User: Which surface of the target, a DNA-packaging protein, does this minibinder cover?

Target: MDKAAKLVILKQDLQMLTTANDEYLGTLLDLAAAAIQREGIQLIEDDTECDMAVIQYAAYLFRKRAAADTTMPRFLRWNLNNLLFSQKARAEDDV

Starting binder: QVFRNEAEYLAALDEGIAQYQRDMQGVADRNANSGDEDDVSRQMNRVYQKLLRKLRQIEADYRASMAAQQ

Co-folded model of the target and the binder:
């Protein structure tokens, strides 16, 4: 999905009703993508699961900046691990 | 679904997320006293997979709708 669609979903997750933070949230989407890639996860273009992982991570980054003791949600960690393991499984099944 | 414009597409995404949030709240409510974290994670994953299927359908429908306007 494109960045405008990701922003709609991110704003719904954060319960944002205005456009005041749209540029900042767009930056958080970029930072989230980079952080996920640093964990060794490939972000496949036009892959809905990858797109949702980026959105969930961006929401985490937003909340962490608002409250520095914020920890990564258990379900976000679970989703990231599943992405990584499913990608490694597909690469090993390349026959 | 036939989407006439981007606004209808974005509204469908918004409704899909709202339903997902309601479904996830339901998982949380049913499991408030659960000690079985793996089972809760599996329930949450089922809700998450339902969302992913809905979003894939919305994306496919939007692409088809825009192509038909060419």
């Amino acid at each position: 999905m494109d960045k405008a669609a990701k922003l709609v979903i991110l704003k719904q997750d954060l319960q944002m009703l205005t456009t005041a933070n749209d540029e900042y949230l767009g930056t958080l989407l970029d930072l989230a993508a980079a952080a996920i890639q640093r964990e060794g996860i490939q972000l496949i273009e036009d892959d809905t699961e990858c797109d949702m992982a980026v959105i969930q991570y961006a929401a985490y980054l937003f909340r962490k900046r608002a409250a520095a003791d914020t920890t990564m949600p258990r379900f976000l960690r679970w989703n990231l691990n599943n992405l990584l393991f499913s990608q490694k499984a597909r690469a090993e099944d390349d026959v | 679904q036939v989407f006439r414009n981007e606004a209808e597409y974005l509204a469908a995404l918004d409704e899909g997320i709202a339903q997902y949030q309601r479904d996830m709240q339901g998982v949380a409510d049913r499991n408030a006293n659960s000690g079985d974290e793996d089972d809760v994670s599996r329930q949450m994953n089922r809700v998450y997979q339902k969302l992913l299927r809905k979003l894939r359908q919305i994306e496919a429908d939007y692409r088809a709708s825009m192509a038909a306007q060419q």

Advisor: It covers a mostly helical surface. Binder helix 1 lies along target Ala5, Val8, Ile9 and Gln12, while helix 2 crosses target Thr48, Met52, Phe75 and Trp78. All structures and outcomes here are computed, not measured, and real binding may differ. Each variant is compared with the template, the best design up to that point.

User: What does E37Q do?

Advisor: It is predicted to bind much more weakly. Binder Glu37, on helix 2, forms a salt bridge with target Arg74. Glutamine still hydrogen-bonds to that arginine but is neutral, which suggests that the charge itself matters.

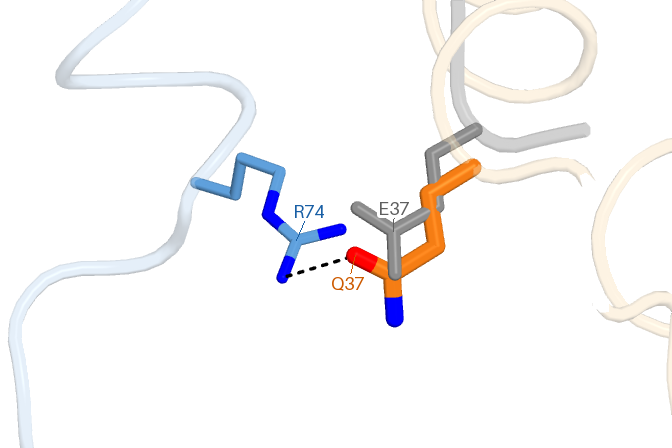
E37Q beside target Arg74, with the old side chain gray, the new one orange and target residues blue. Dashes in these pictures mark polar contacts in a single prediction; the text goes by what most predictions agree on, which may be fewer bonds.

User: And M24L, on helix 1?

Advisor: That brings a large predicted loss. Binder Met24 rests against target Phe75, whereas the leucine variant cannot be placed reliably. A branched side chain may lack the reach and flexibility that let methionine fit the ring.

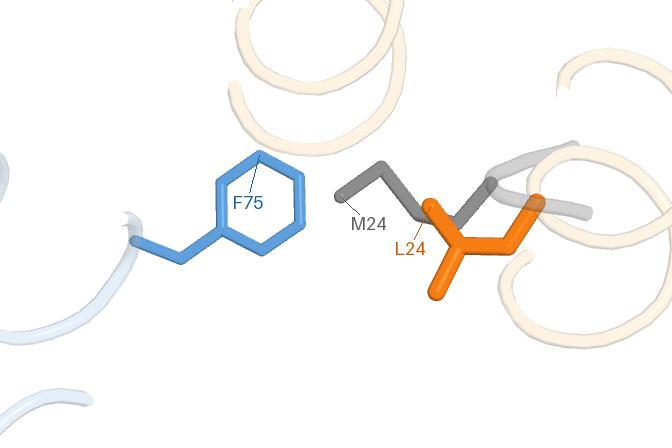
M24L with target Phe75.

User: How does L10W fare?

Advisor: It is far inferior by the score. Leu10 on binder helix 1 touches target Ala5 and Val8, and with tryptophan the binding arrangement becomes uncertain. The indole is probably too bulky where the helices approach closely.

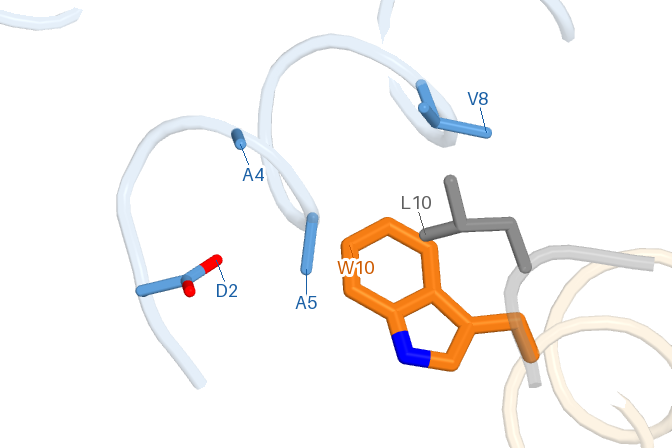
L10W near target Asp2, Ala4, Ala5 and Val8.

User: What about Y48A?

Advisor: The mutation is computed to be unfavorable. Tyr48 on binder helix 2 lies against target Met52, Phe75 and Asn79. With alanine the binder sits differently, and Ala48 meets target Tyr24 and Thr27, so the ring may help anchor the original placement.

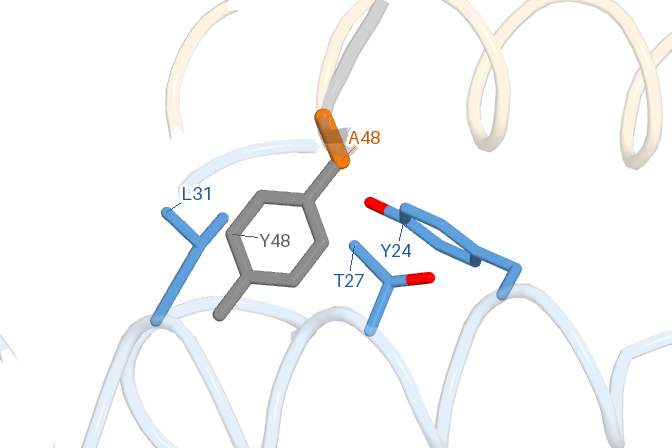
Y48A with target Tyr24, Thr27 and Leu31, the old binder overlaid on the new pose.

User: What happens with L13V?

Advisor: Predicted binding is much weaker. Leu13 on binder helix 1 contacts target Ala5, but the valine variant has no dependable docking position. Valine is shorter and less suited to a helix, and either property could contribute.

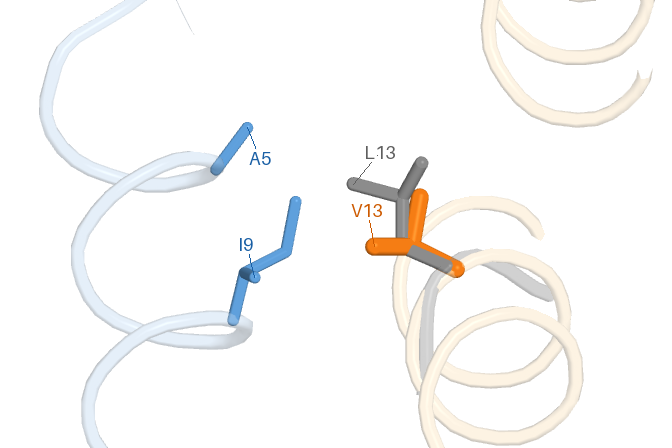
L13V overlaid on the earlier pose, with target Ala5 and Ile9.

User: How does M44I compare?

Advisor: By the score it is far inferior, so the starting design remains the template. Met44 on binder helix 2 leans on target Phe75, while isoleucine leaves the complex poorly defined. Branching near the backbone may fit less well there than a pliable, straight chain.

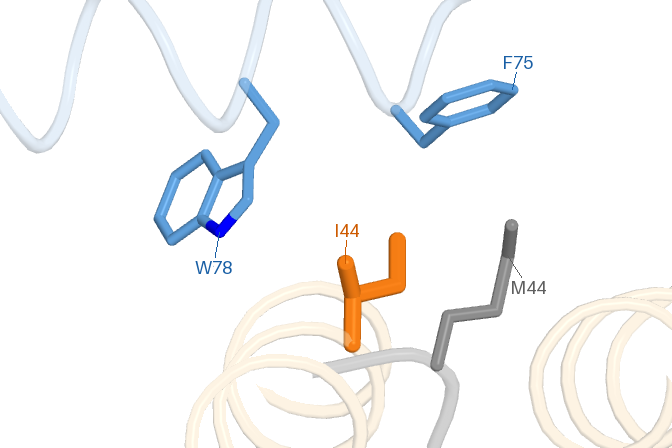
M44I with target Phe75 and Trp78.

User: What is the effect of D14R?

Advisor: It gives a large predicted gain and becomes the template. Asp14 on binder helix 1 only grazes target Val8 and Gln12, whereas arginine lies against both. Binder Leu13 also reaches target Ile9, and binder Ile17 reaches target Met52. Replacing a short, charged side chain that is a poor helix former may let this whole stretch settle onto the target.

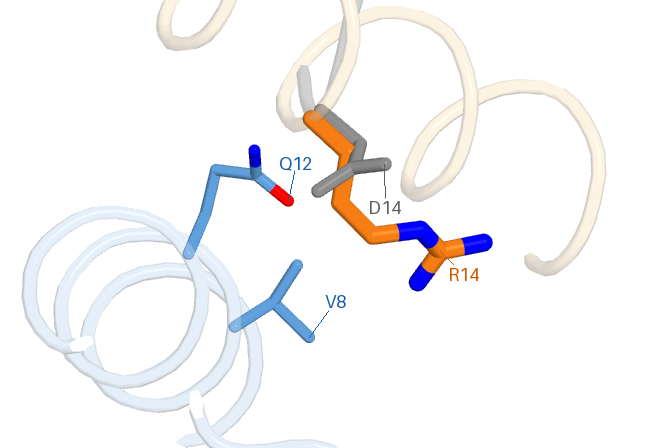
D14R with target Val8 and Gln12.

User: What does L52N do on this template?

Advisor: It is computed to be strongly unfavorable. Leu52 on binder helix 2 nestles among target Thr48, Glu49 and Met52, and with asparagine no trustworthy arrangement emerges. A short polar amide presumably cannot replace that hydrophobic packing.

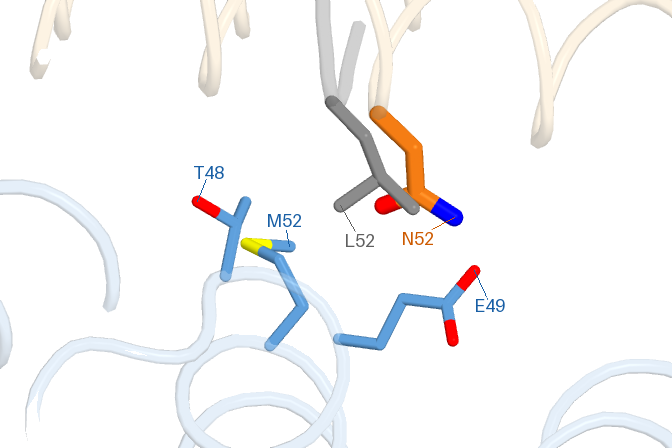
L52N among target Thr48, Glu49 and Met52.

User: And L52K?

Advisor: This variant is also predicted to bind far more weakly, and its placement is uncertain. Lysine could in principle pair with target Glu49, but it puts a charge where leucine meets target Thr48 and Met52. Both mutations point to a need for a nonpolar side chain.

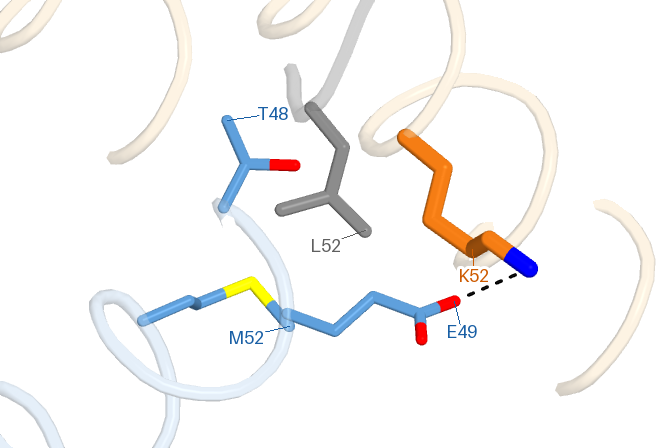
L52K among target Thr48, Glu49 and Met52.

User: How does Y48M turn out?

Advisor: The predicted loss is large. In this template, binder Tyr48 touches target Met52, Gln56, Phe75 and Asn79, while the methionine variant finds no convincing position. Taken with the alanine result, this suggests that the site needs tyrosine's broad ring, and perhaps its hydroxyl.

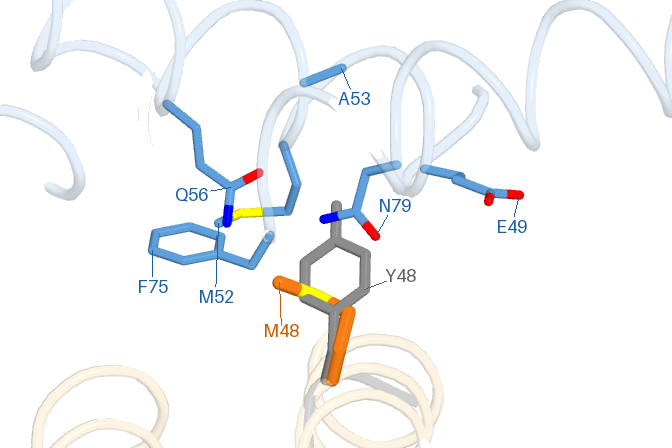
Y48M with target Glu49, Met52, Ala53, Gln56, Phe75 and Asn79.

User: What about I17Y?

Advisor: It is superior by the score and joins Arg14 in the template. Ile17 on binder helix 1 contacts target Ile9, Gln12 and Met52. Tyrosine keeps those contacts and extends to target Asp13, forming a hydrogen bond. Binder Gln21 now touches and hydrogen-bonds to target Gln12, and binder Leu55 reaches target Ile9, though binder Tyr48 loses target Gln56. A neutral side chain with a polar tip seems to suit this partly greasy, partly polar patch.

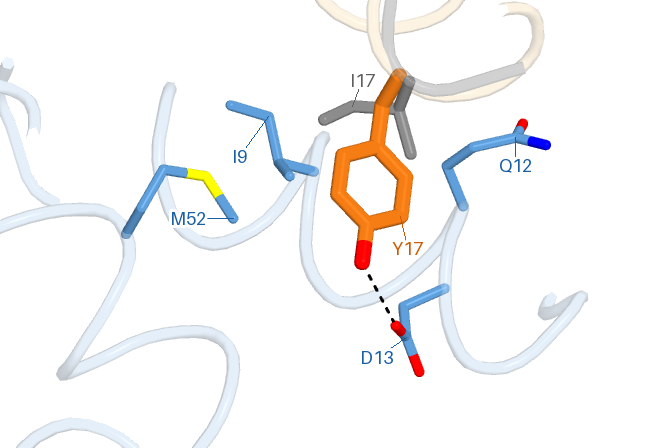
I17Y with target Ile9, Gln12, Asp13 and Met52.

User: What comes of Y17W?

Advisor: Much weaker binding is predicted. Tryptophan touches the same target residues as tyrosine and keeps a hydrogen bond to Asp13, so its own contacts do not explain the result. Binder Gln21 loses its packing and hydrogen bonds with target Gln12 while gaining a bond to Asp13, so the larger ring may disturb its neighbor.

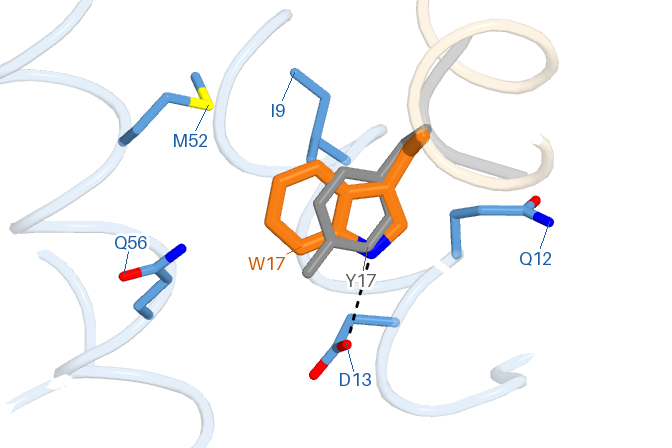
Y17W with target Ile9, Gln12, Asp13, Met52 and Gln56.

User: And Y17K?

Advisor: It is computed to be highly unfavorable. Lysine might seem a natural partner for target Asp13, yet the binder can no longer be positioned with confidence. Its charge may be poorly tolerated where tyrosine covers target Ile9 and Met52.

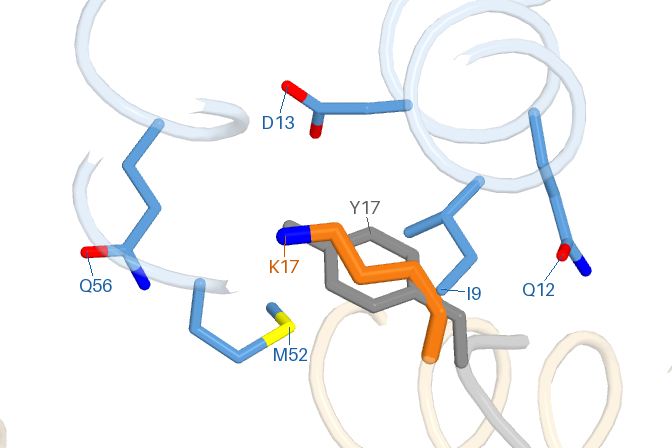
Y17K with target Ile9, Gln12, Asp13, Met52 and Gln56.

User: How does L10V compare?

Advisor: It is about level by the score, and the template keeps Leu10. Valine retains target Val8 but gives up Ala5. Among other shifts, binder Leu13 picks up target Val8 and binder Arg14 leaves target Gln12. The position appears to accept a smaller side chain more readily than a much larger one.

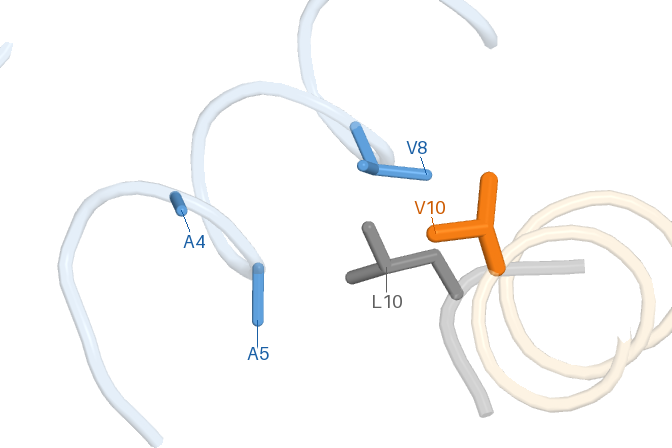
L10V near target Ala4, Ala5 and Val8.

User: What does L55V do?

Advisor: Predicted binding is essentially unchanged, so Leu55 stays. On binder helix 2, leucine spans target Ile9, Thr48 and Met52, while valine reaches only Thr48. Binder Tyr17 gains a hydrogen bond to target Gln56, which may compensate, or the lost packing may matter little.

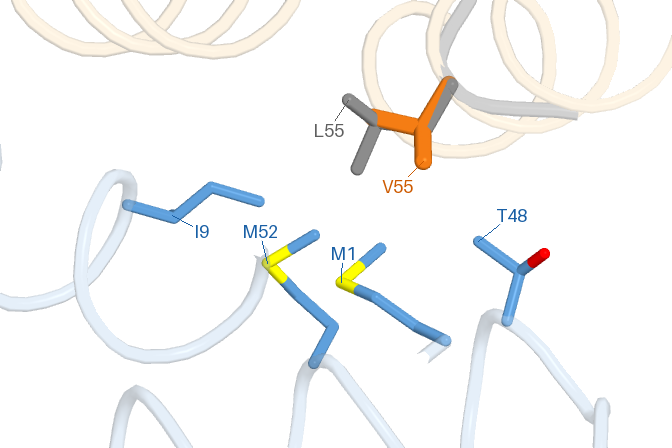
L55V with target Met1, Ile9, Thr48 and Met52.

User: What happens with Y17Q?

Advisor: It is computed to be roughly neutral, and Tyr17 is retained. Glutamine keeps target Ile9 and Gln12 but loses Asp13 and Met52. Binder Gln21 loosens its hold on target Gln12, while binder Tyr48 regains target Gln56. Neither the ring nor its bond to Asp13 therefore looks essential. What glutamine shares with tyrosine is an uncharged polar end and less bulk than tryptophan.

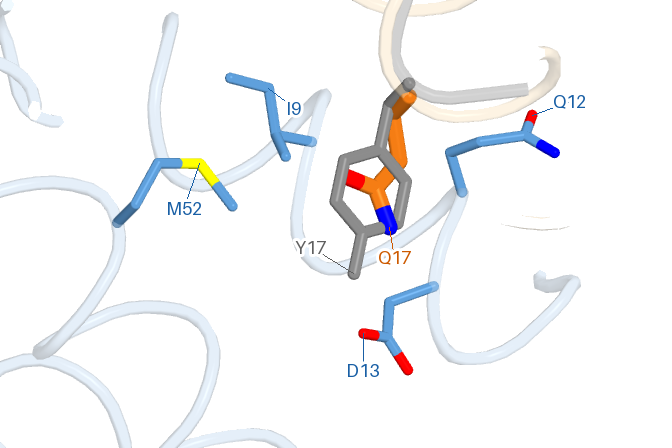
Y17Q with target Ile9, Gln12, Asp13 and Met52.

User: How does L10A fare?

Advisor: There is no clear predicted gain or loss, and the template stands. Alanine loses target Ala5 but still touches Val8. Elsewhere, binder Ser41 meets target Trp78, binder Gln21 loses some contact with target Gln12, and binder Glu59 nears the like-charged target Asp46. As with valine, leucine's full length seems dispensable.

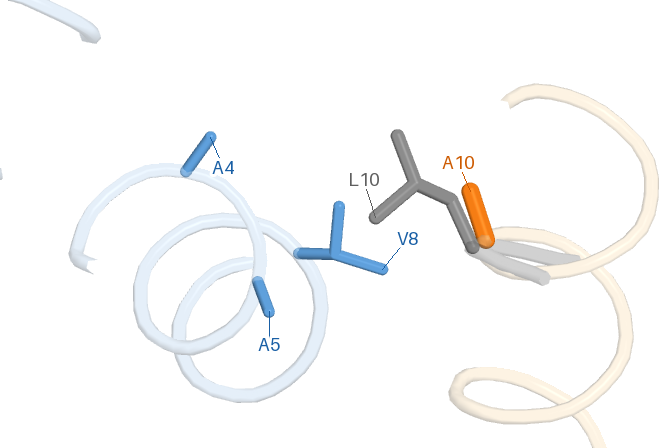
L10A near target Ala4, Ala5 and Val8.

User: And R14T?

Advisor: It is comparable by the score, so Arg14 remains. Threonine keeps target Gln12 and releases Val8, which binder Leu13 now contacts. Since a small neutral residue does about as well, the predicted gain from D14R may owe more to removing aspartate than to adding arginine's length, charge or helix preference.

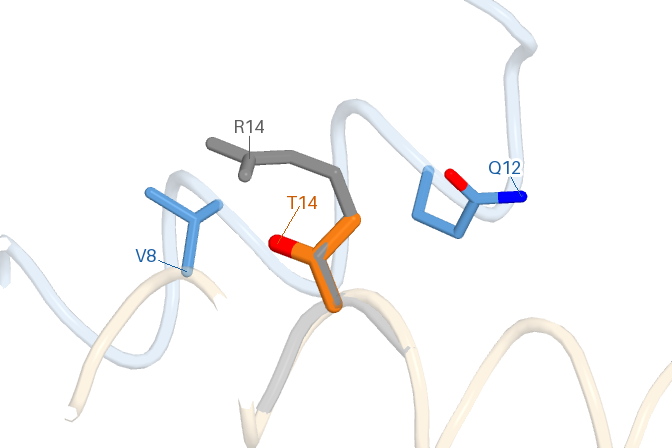
R14T with target Val8 and Gln12.

User: Which design ranks highest overall?

Advisor: The one carrying D14R and I17Y, which is predicted to bind much more tightly than the start and has a confidently modelled interface.

Final binder: QVFRNEAEYLAALREGYAQYQRDMQGVADRNANSGDEDDVSRQMNRVYQKLLRKLRQIEADYRASMAAQQ

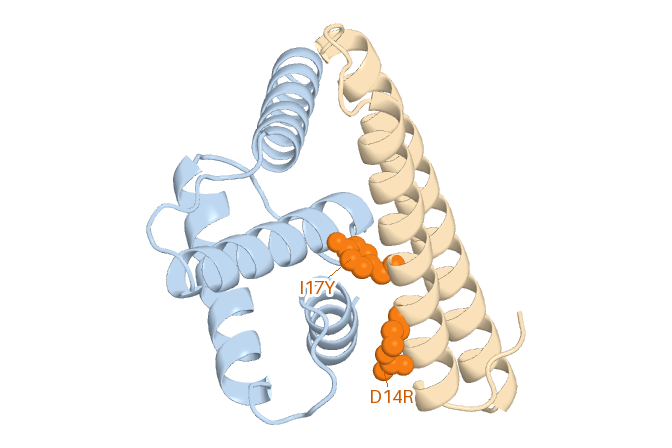
The final complex, with the target pale blue, the binder pale orange and the side chains from D14R and I17Y as orange spheres.

User: What does this target want from a binder?

Advisor: The predictions favor a hydrophobic core supplied by both binder helices. They favor Tyr48 against target Met52, Phe75 and Asn79, and Leu52 against target Thr48, Glu49 and Met52. They also favor flexible methionines at binder positions 24 and 44 beside target Phe75, Leu13 over target Ala5 and Ile9, and a negative charge at binder position 37 facing target Arg74.

Near target Gln12, the predicted preference is for an uncharged, polar-tipped residue at binder position 17, either tyrosine or glutamine, and for arginine or threonine at position 14. Binder positions 10 and 55 each tolerate a smaller nonpolar side chain.

In the binder, the predictions argue against aspartate at 14, tryptophan at 10 or 17, lysine at 17, and polar or charged residues at 52. They also disfavor removing the ring at 48 or the charge at 37. Even conservative swaps at 13, 24 and 44 carry large predicted losses, so side-chain shape appears to matter there as well as hydrophobicity.